Interviewer: The target is a metal dependent phosphohydrolase from Clostridium, or possibly one domain of it: MISPTITNQFNNNIEICKTLKILQTIKEKDINTYNHSVNVAKLTYDYCVYYDLDNKGNIFLSALLHDTGKIFIDPVILNKPGKLTNMEFSKIQQHPILGYEFLKQHNMGEYISQAALLHHICEDNKGGYPKFNIAKPDYIRLISICDSFEVMTCNNRLYQNRISTLKALEEIENNIGIQFNSRIANKFIDWIKDTQ

The starting binder is a nanobody: QVQLQESGGGLVQAGGSLRLSCAASERIFRRYDMGWFRQAPGREREFLAQIFPYEGFTYYAESVKDRTTISRDNAKNTVYLEMNNLNADDTGIYFCAAQEEIGEMEEDEVDYWGQGTQVTVSS

The predicted pose of the binder on its target:
């Protein structure tokens, strides 16, 4: 009965309680953000299981809470059909910093909080937001890919821009070295093709 | 159609322990939060514990967390509830529950209930 300490880490009632309360706040503010966040977390977790990664629990929680900062953005802007003005997009671009600060204030730790901060930074450091010159950890590279894939393939009735799995994988592949890390993106593509 | 099936109830002596099992269909077990409620005579159902399919994260009601363990066996598609140091107030019907929505289990958000299994604590 010498269970790994890692299993005991995931039985922290306080951390799970905080996560569930934050997730409820997201749901009450914007059901679309809640559904997206859950879908990204499930997708990210399934990747972790397929490749038998370490720390899958913290990666799951990081993905689940990556968009927390959207609770501070006007739902009218978040759910606007069609193109956003530059000002509206600038407001949405604040969610990584707002999410990071919120999660830190709730003592969710750097691992989980950092995913909120960095998930929109591009691999080439030329696009994305916020503007930091930093290399993302692999678990955040994965969350970034899962985030984009979910957006492209989700049946989101507001935008009606859903594309097929194969077209979404092509889009990911075409953005390797720009938005996405090549090693993680290629593993993601291989996994989806092997299982879907 | 039966999606959740509890077992392990019965008569237990005060100070003893219970171990309940809930066998679930593979579809539910893989994707649903699973948990346990209980209902004492004349009372509303009380949340006890839940376990997530994602890394087996657990969440316990404050009133029972110090003597309760929820666990899962992936090979058997089964969730277990163990509770120690039982007393008369633990007498009631224990229900397995499954909820697809990620969040605290709430009675009105539960998608599937088991039939319930009686636990009776005697002195």
């Amino acid at each position: 009965m010498i269970s790994p300490t890692i299993t005991n880490q995931f039985n922290n009632n306080i951390e799970i309680c905080k996560t569930l309360k934050i997730l409820q706040t997201i749901k009450e503010k914007d059901i679309n953000t809640y559904n997206h966040s859950v879908n990204v977390a499930k997708l990210t977790y399934d990747y972790c299981v397929y490749y038998d990664l370490d720390n899958k629990g913290n990666i799951f929680l990081s993905a689940l809470l990556h968009d927390t900062g959207k609770i501070f953005i006007d739902p009218v802007i978040l759910n606007k059909p069609g193109k956003l003005t530059n000002m509206e997009f600038s407001k949405i671009q604040q969610h990584p910093i707002l999410g990071y600060e919120f999660l830190k204030q709730h003592n969710m730790g750097e691992y989980i909080s950092q995913a909120a901060l960095l998930h929109h930074i591009c691999e080439d450091n030329k696009g994305g937001y916020p503007k930091f010159n930093i290399a993302k950890p692999d678990y955040i590279r994965l969350i970034s890919i899962c985030d984009s894939f979910e957006v492209m393939t989700c049946n989101n009735r507001l935008y009606q821009n859903r594309i097929s799995t194969l077209k979404a994988l092509e889009e990911i592949e075409n953005n390797i070295g720009i938005q996405f890390n090549s090693r993680i993106a290629n593993k993601f593509i291989d996994w989806i093709k092997d299982t879907q | 159609q039966v999606q959740l099936q509890e077992s392990g109830g019965g008569l237990v002596q005060a100070g003893g322990s219970l171990r309940l099992s809930c066998a679930a269909s593979e579809r539910i077990f893989r994707r649903y939060d699973m948990g346990w409620f209980r209902q004492a005579p004349g009372r509303e159902r009380e949340f006890l514990a839940q376990i997530f399919p994602y890394e087996g994260f657990t969440y316990y009601a404050e009133s029972v967390k110090d003597r309760t363990t929820i666990s899962r066996d992936n090979a058997k598609n089964t969730v277990y509830l163990e509770m120690n140091n039982l007393n008369a107030d633990d007498t009631g019907i224990y229900f397995c529950a499954a909820q697809e929505e990620i969040g605290e289990m709430e009675e009105d958000e539960v998608d599937y209930w088991g039939q319930g299994t009686q636990v009776t604590v005697s002195s």

Where do they meet?

Designer: On a mostly helical site. The binder's CDR2 loop covers target Ile16, Leu20, Tyr45 and Phe60, CDR3 reaches target Leu23, Lys27 and Tyr34, and CDR1 adds a salt bridge. Every structure and outcome here is computed, not measured. Each mutant is compared with the reference, the best design so far, and replacements are always in the binder.

Interviewer: What does p.Thr58Ala + p.Tyr59Ser do in CDR2?

Designer: It is predicted to impair binding greatly. Binder Tyr59 rests against target Asn13, Cys17 and Leu20, which serine hardly reaches. Position 58 only grazes the target either way. Losing the ring is the likely cost, though neither replacement is isolated.

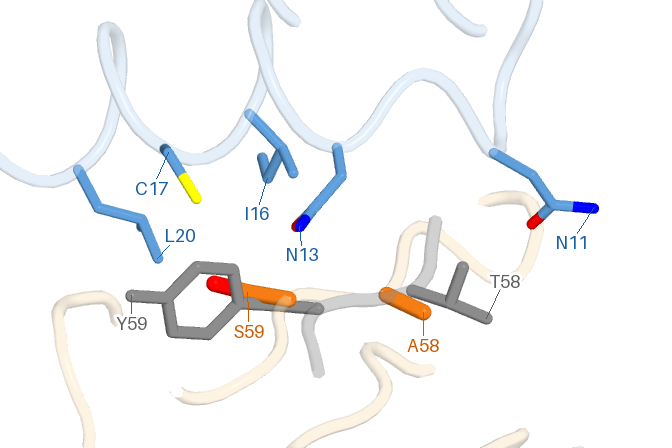
The p.Thr58Ala + p.Tyr59Ser replacements near target Asn13, Cys17 and Leu20, with old side chains gray, new ones orange and target residues blue. In every panel, a dashed line is a polar contact in that particular model; the description keeps to bonds found in a majority of the models.

Interviewer: And p.Tyr54Trp + p.Thr58Tyr, in the same loop?

Designer: That mutant comes out far behind in the prediction. Binder Tyr54 lies against target Lys42, Tyr45 and Phe60. Both replacements add bulk, so crowding is plausible, but the mutant cannot be placed reliably enough to tell.

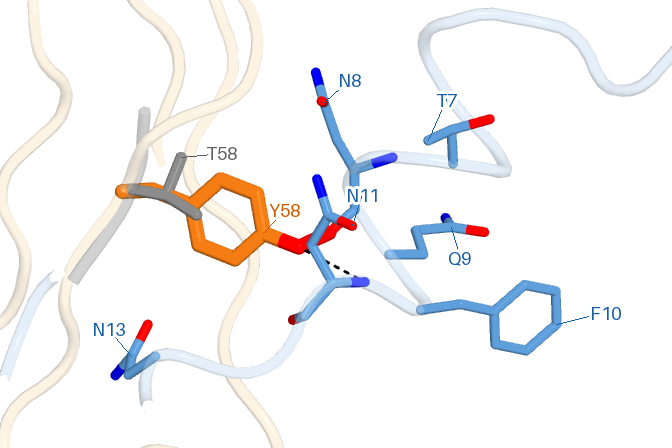
The p.Thr58Tyr replacement near target Gln9, Asn11 and Asn13.

Interviewer: What about p.Gly56Glu + p.Tyr59Gln?

Designer: Predicted binding is sharply reduced. Binder position 56 makes no lasting contact in either form. Gln59 still reaches target Cys17 and Leu20, but the neighboring framework Tyr60 loses its backbone hydrogen bond to target Asn13. Glutamine may substitute poorly for a flat ring, or the loop may need glycine's flexibility.

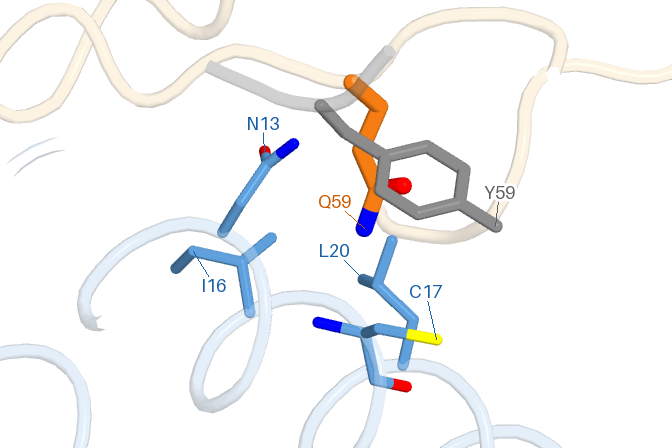
The p.Tyr59Gln replacement near target Ile16, Cys17 and Leu20.

Interviewer: How does p.Gly103Leu fare in CDR3?

Designer: It is predicted to improve binding and becomes the reference. Glycine only brushes target Leu20, whereas leucine settles against target Leu23, Gln24, Lys27 and Tyr34. It probably fills vacant space, burying its nonpolar surface against an aromatic ring and the carbon portions of nearby side chains.

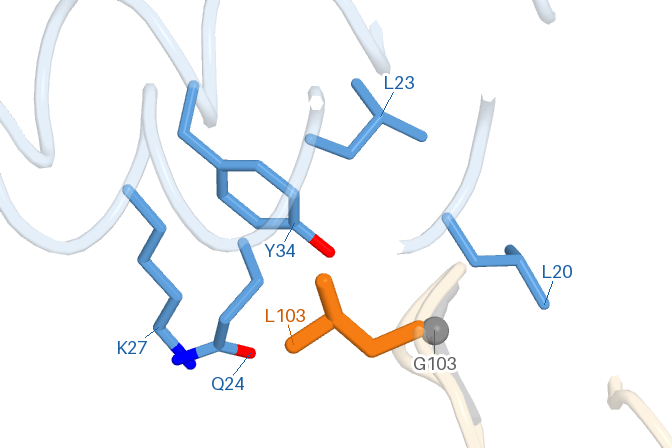
The p.Gly103Leu replacement near target Leu23, Gln24, Lys27 and Tyr34.

Interviewer: With Leu103 carried forward, what does p.Glu55Thr do in CDR2?

Designer: The mutant is far less likely to bind, by the model. Binder Glu55 hydrogen bonds to target Tyr45 through both backbone and side chain, and lies along target Lys56 and Gly57. Threonine yields no dependable pose. Its missing charge or its branching near the backbone could be responsible.

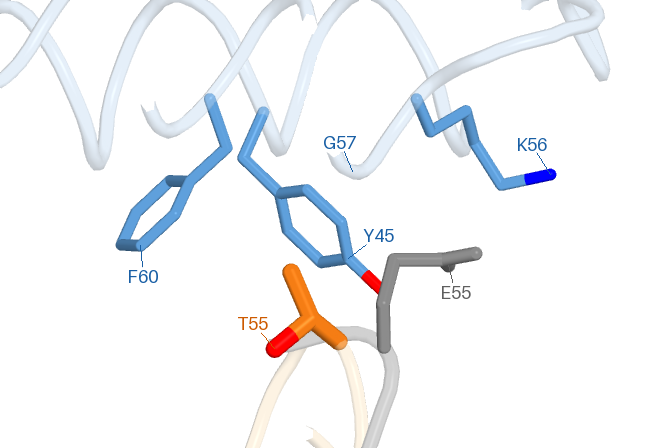
The p.Glu55Thr replacement, overlaid on the reference pose, near target Tyr45, Lys56 and Gly57.

Interviewer: And p.Arg31Trp + p.Tyr54Lys, spanning CDR1 and CDR2?

Designer: Predicted binding is greatly reduced, and the placement is uncertain. Tryptophan cannot reproduce binder Arg31's salt bridge to target Asp46, while lysine would bring a positive charge near target Lys42. Either could hurt.

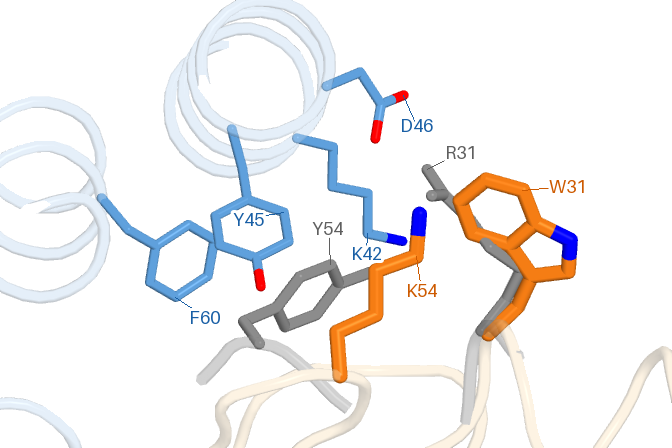
The p.Arg31Trp + p.Tyr54Lys replacements, overlaid on the reference pose, near target Lys42, Tyr45 and Asp46.

Interviewer: What about p.Tyr54Gln alone?

Designer: It comes out far behind in the prediction. Glutamine keeps target Tyr45 but loses Lys42 and Phe60, and contacts elsewhere with target Asn13 and Leu64 disappear. This partly aromatic patch seems to prefer a less polar partner.

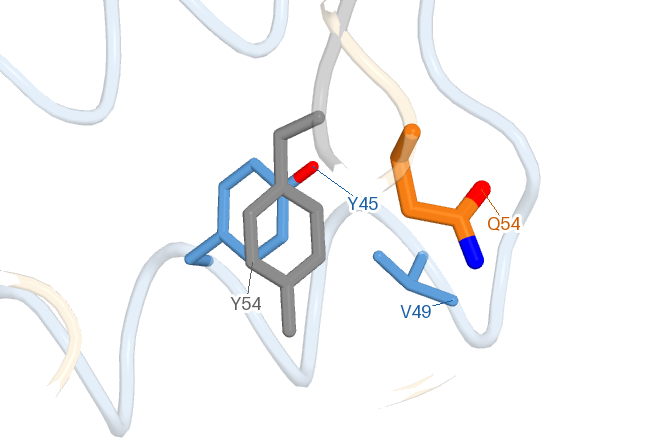
The p.Tyr54Gln replacement near target Tyr45 and Val49, with the reference overlaid on the new pose.

Interviewer: And p.Glu55Asp?

Designer: Predicted binding is essentially unchanged, so the reference stays. The shorter aspartate keeps the backbone hydrogen bond to target Tyr45, loses the side-chain one and the contact with target Lys56, and bonds to the backbone of target Gly57. Set beside threonine, this suggests that an acid of either length suits the position.

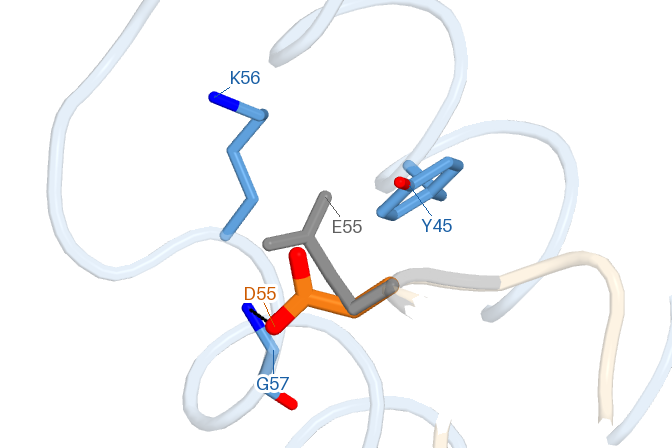
The p.Glu55Asp replacement near target Tyr45, Lys56 and Gly57.

Interviewer: What happens with p.Tyr59Phe + p.Leu103Tyr?

Designer: The pair is predicted to impair binding severely, with no trustworthy pose. Binder position 59 loses its hydroxyl near target Cys17 and Leu20, while 103 gains a large ring where leucine meets target Leu23 and Tyr34. Their effects cannot be separated.

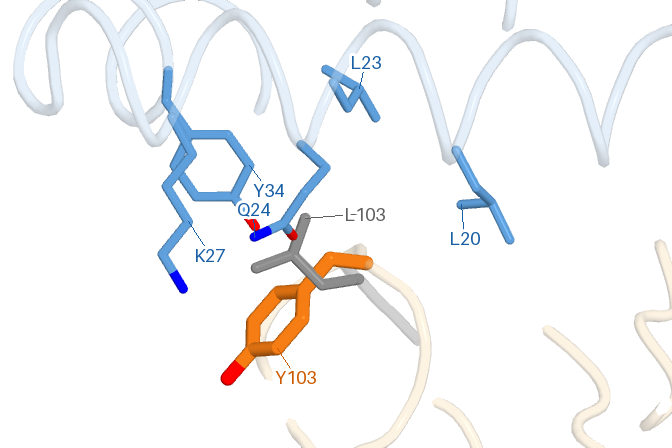
The p.Leu103Tyr replacement near target Leu23, Lys27 and Tyr34.

Interviewer: And with p.Tyr54Trp + p.Glu55Leu?

Designer: By the model, this mutant is much less likely to bind. Its placement is unresolved, but leucine cannot make glutamate's side-chain hydrogen bond to target Tyr45, and tryptophan may be too large beside target Phe60.

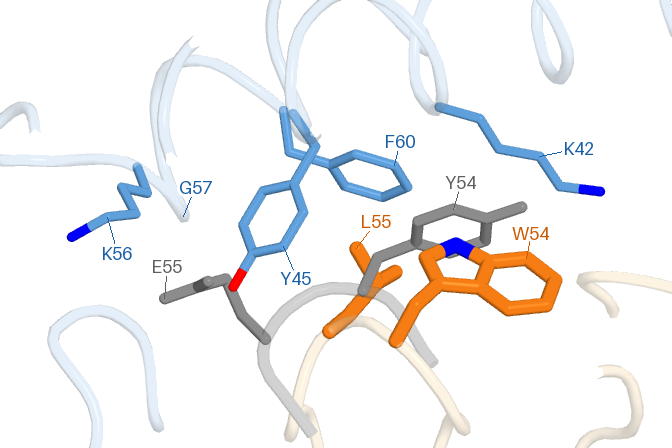
The p.Tyr54Trp + p.Glu55Leu replacements near target Lys42, Tyr45 and Phe60.

Interviewer: How does p.Leu103Val compare?

Designer: It comes out behind in the prediction. Valine retains target Tyr34 but loses Leu23, Gln24 and Lys27. Both side chains are nonpolar, so leucine's extra reach appears to matter.

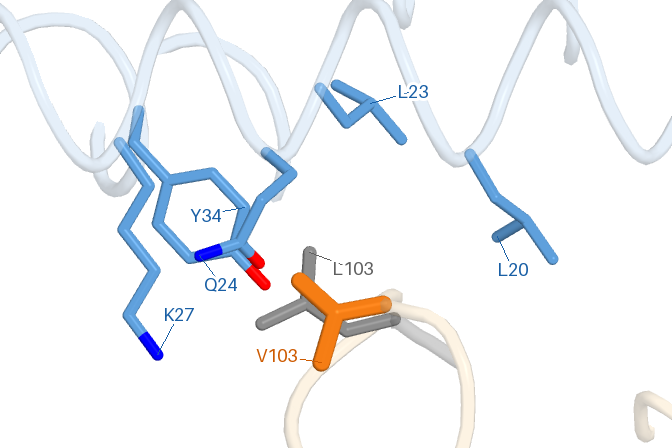
The p.Leu103Val replacement near target Leu23, Gln24 and Tyr34.

Interviewer: What about p.Phe52Leu + p.Glu104Pro, in CDR2 and CDR3?

Designer: Predicted binding is improved, and both enter the reference. Binder Phe52 and Glu104 each touch target Leu20. After replacement, Leu52 merely skims target Ile16 and Phe60, while Pro104 spreads across target Leu20, Lys21 and Gln24. Binder Phe57 also gains target Asn12, although the hydrogen bond to target Asn13 goes. Proline may fit the helix surface and stiffen the loop, but the pair shares the credit.

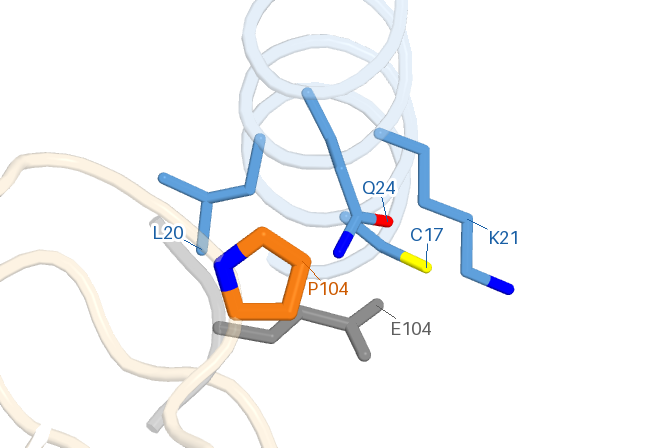
The p.Glu104Pro replacement near target Leu20, Lys21 and Gln24.

Interviewer: From there, what does p.Pro104Asp do?

Designer: It is predicted to impair binding greatly. Aspartate forms a salt bridge with target Lys21 but gives up proline's packing, and binder Tyr59 loses target Leu20. A charge pair competing with water apparently cannot replace that close fit.

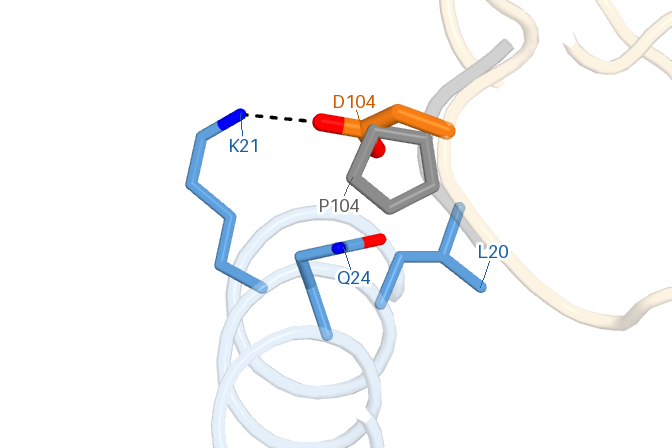
The p.Pro104Asp replacement near target Leu20, Lys21 and Gln24.

Interviewer: And p.Tyr54Arg + p.Glu106Met?

Designer: The mutant falls far behind in the prediction and has no reliable pose. Arginine might be repelled by target Lys42, and methionine is a poor substitute for CDR3's Glu106, which hydrogen bonds to target Gln24.

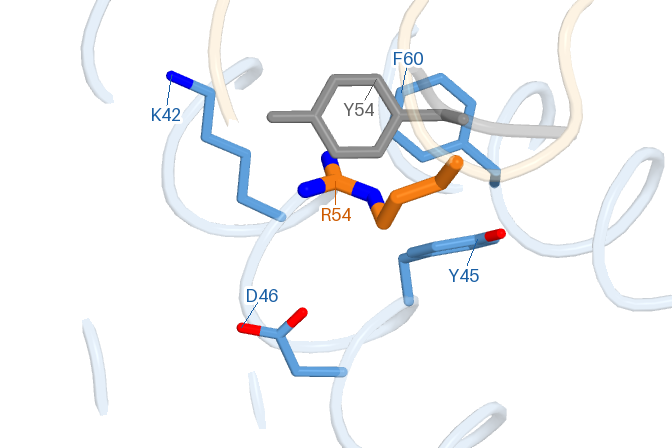
The p.Tyr54Arg replacement, overlaid on the reference pose, near target Lys42, Tyr45 and Phe60.

Interviewer: What about p.Tyr54Val?

Designer: Predicted binding is about the same, and the reference keeps tyrosine. Valine loses target Lys42, and binder Arg31's salt bridge and Glu55's backbone hydrogen bond also go. Unlike glutamine, however, it holds both target Tyr45 and Phe60, suggesting that nonpolar contact with those rings matters more than having a ring itself.

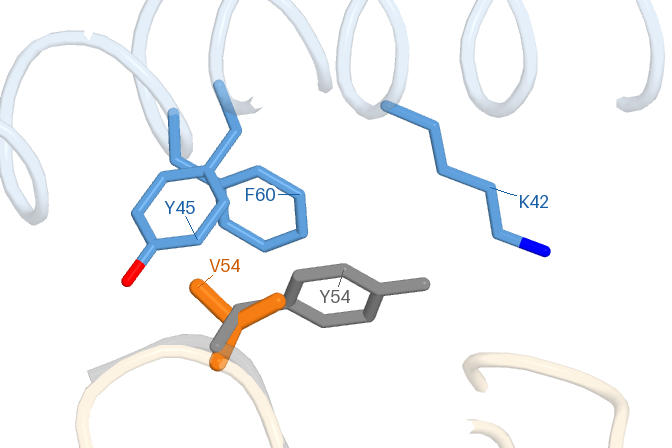
The p.Tyr54Val replacement near target Lys42, Tyr45 and Phe60.

Interviewer: How does p.Pro53Leu + p.Glu55Pro fare in CDR2?

Designer: It is less likely to bind, by the model. Leu53 loses a glancing contact with target Tyr45, while Pro55 touches target Tyr45 and Phe60 without glutamate's hydrogen bonds. The binder shifts, gaining hydrogen bonds from its Tyr54 to target Lys42 and Asp46 but losing its Arg31 salt bridge. Relocating a proline probably reshapes the loop.

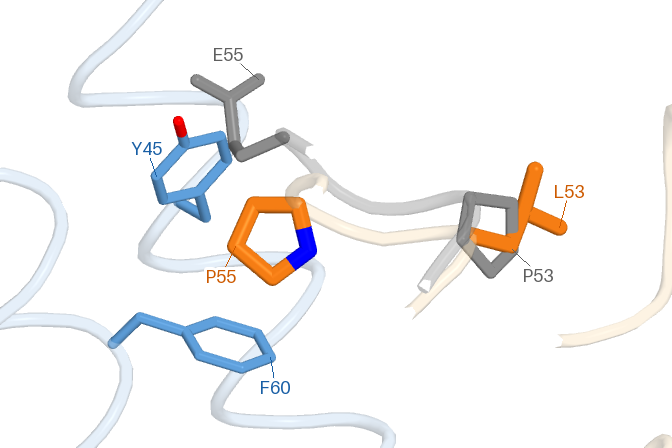
The p.Pro53Leu + p.Glu55Pro replacements near target Tyr45 and Phe60, with the reference overlaid on the new pose.

Interviewer: And p.Phe57Tyr + p.Thr58Ser?

Designer: Predicted binding is roughly unchanged, so neither is kept. Binder Tyr57 retains target Ile16, Gly57 and Leu61, and a new hydrogen bond to that glycine's backbone perhaps offsets losing target Asn12 and Phe60. Binder position 58 remains peripheral.

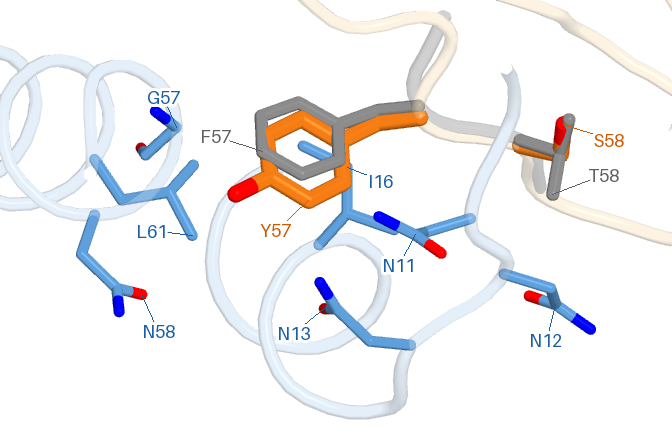
The p.Phe57Tyr + p.Thr58Ser replacements near target Ile16, Gly57 and Leu61.

Interviewer: Which design is best overall?

Designer: The one carrying p.Phe52Leu + p.Gly103Leu + p.Glu104Pro, which comes out far ahead of the start in the prediction, with a confidently modelled interface: QVQLQESGGGLVQAGGSLRLSCAASERIFRRYDMGWFRQAPGREREFLAQILPYEGFTYYAESVKDRTTISRDNAKNTVYLEMNNLNADDTGIYFCAAQEEILPMEEDEVDYWGQGTQVTVSS

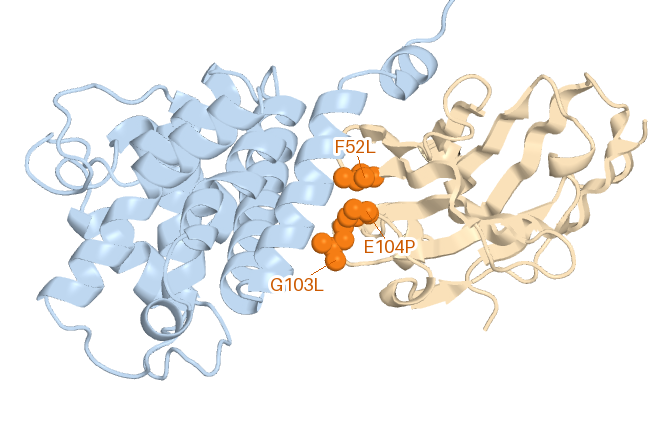
The whole final complex, with the target pale blue, the binder pale orange and side chains differing from the start as orange spheres.

Interviewer: What does this target want from a binder?

Designer: In CDR3, the predictions favor close nonpolar packing: leucine at 103 against target Leu23 and Tyr34, and proline at 104, introduced alongside Leu52, against target Leu20, Lys21 and Gln24. Binder Ile102 adds packing, while Arg31, Glu101 and Glu106 supply polar contacts, though none of these is replaced alone.

In CDR2, they favor tyrosine or valine at 54 against target Tyr45 and Phe60, an acid at 55, phenylalanine or tyrosine at 57, and probably tyrosine at 59. They argue against glutamine at 54, threonine at 55, shortening Leu103, and trading Pro104 for a salt bridge. Tryptophan or a positive charge at 54 also looks unfavorable, though that evidence comes only from paired replacements.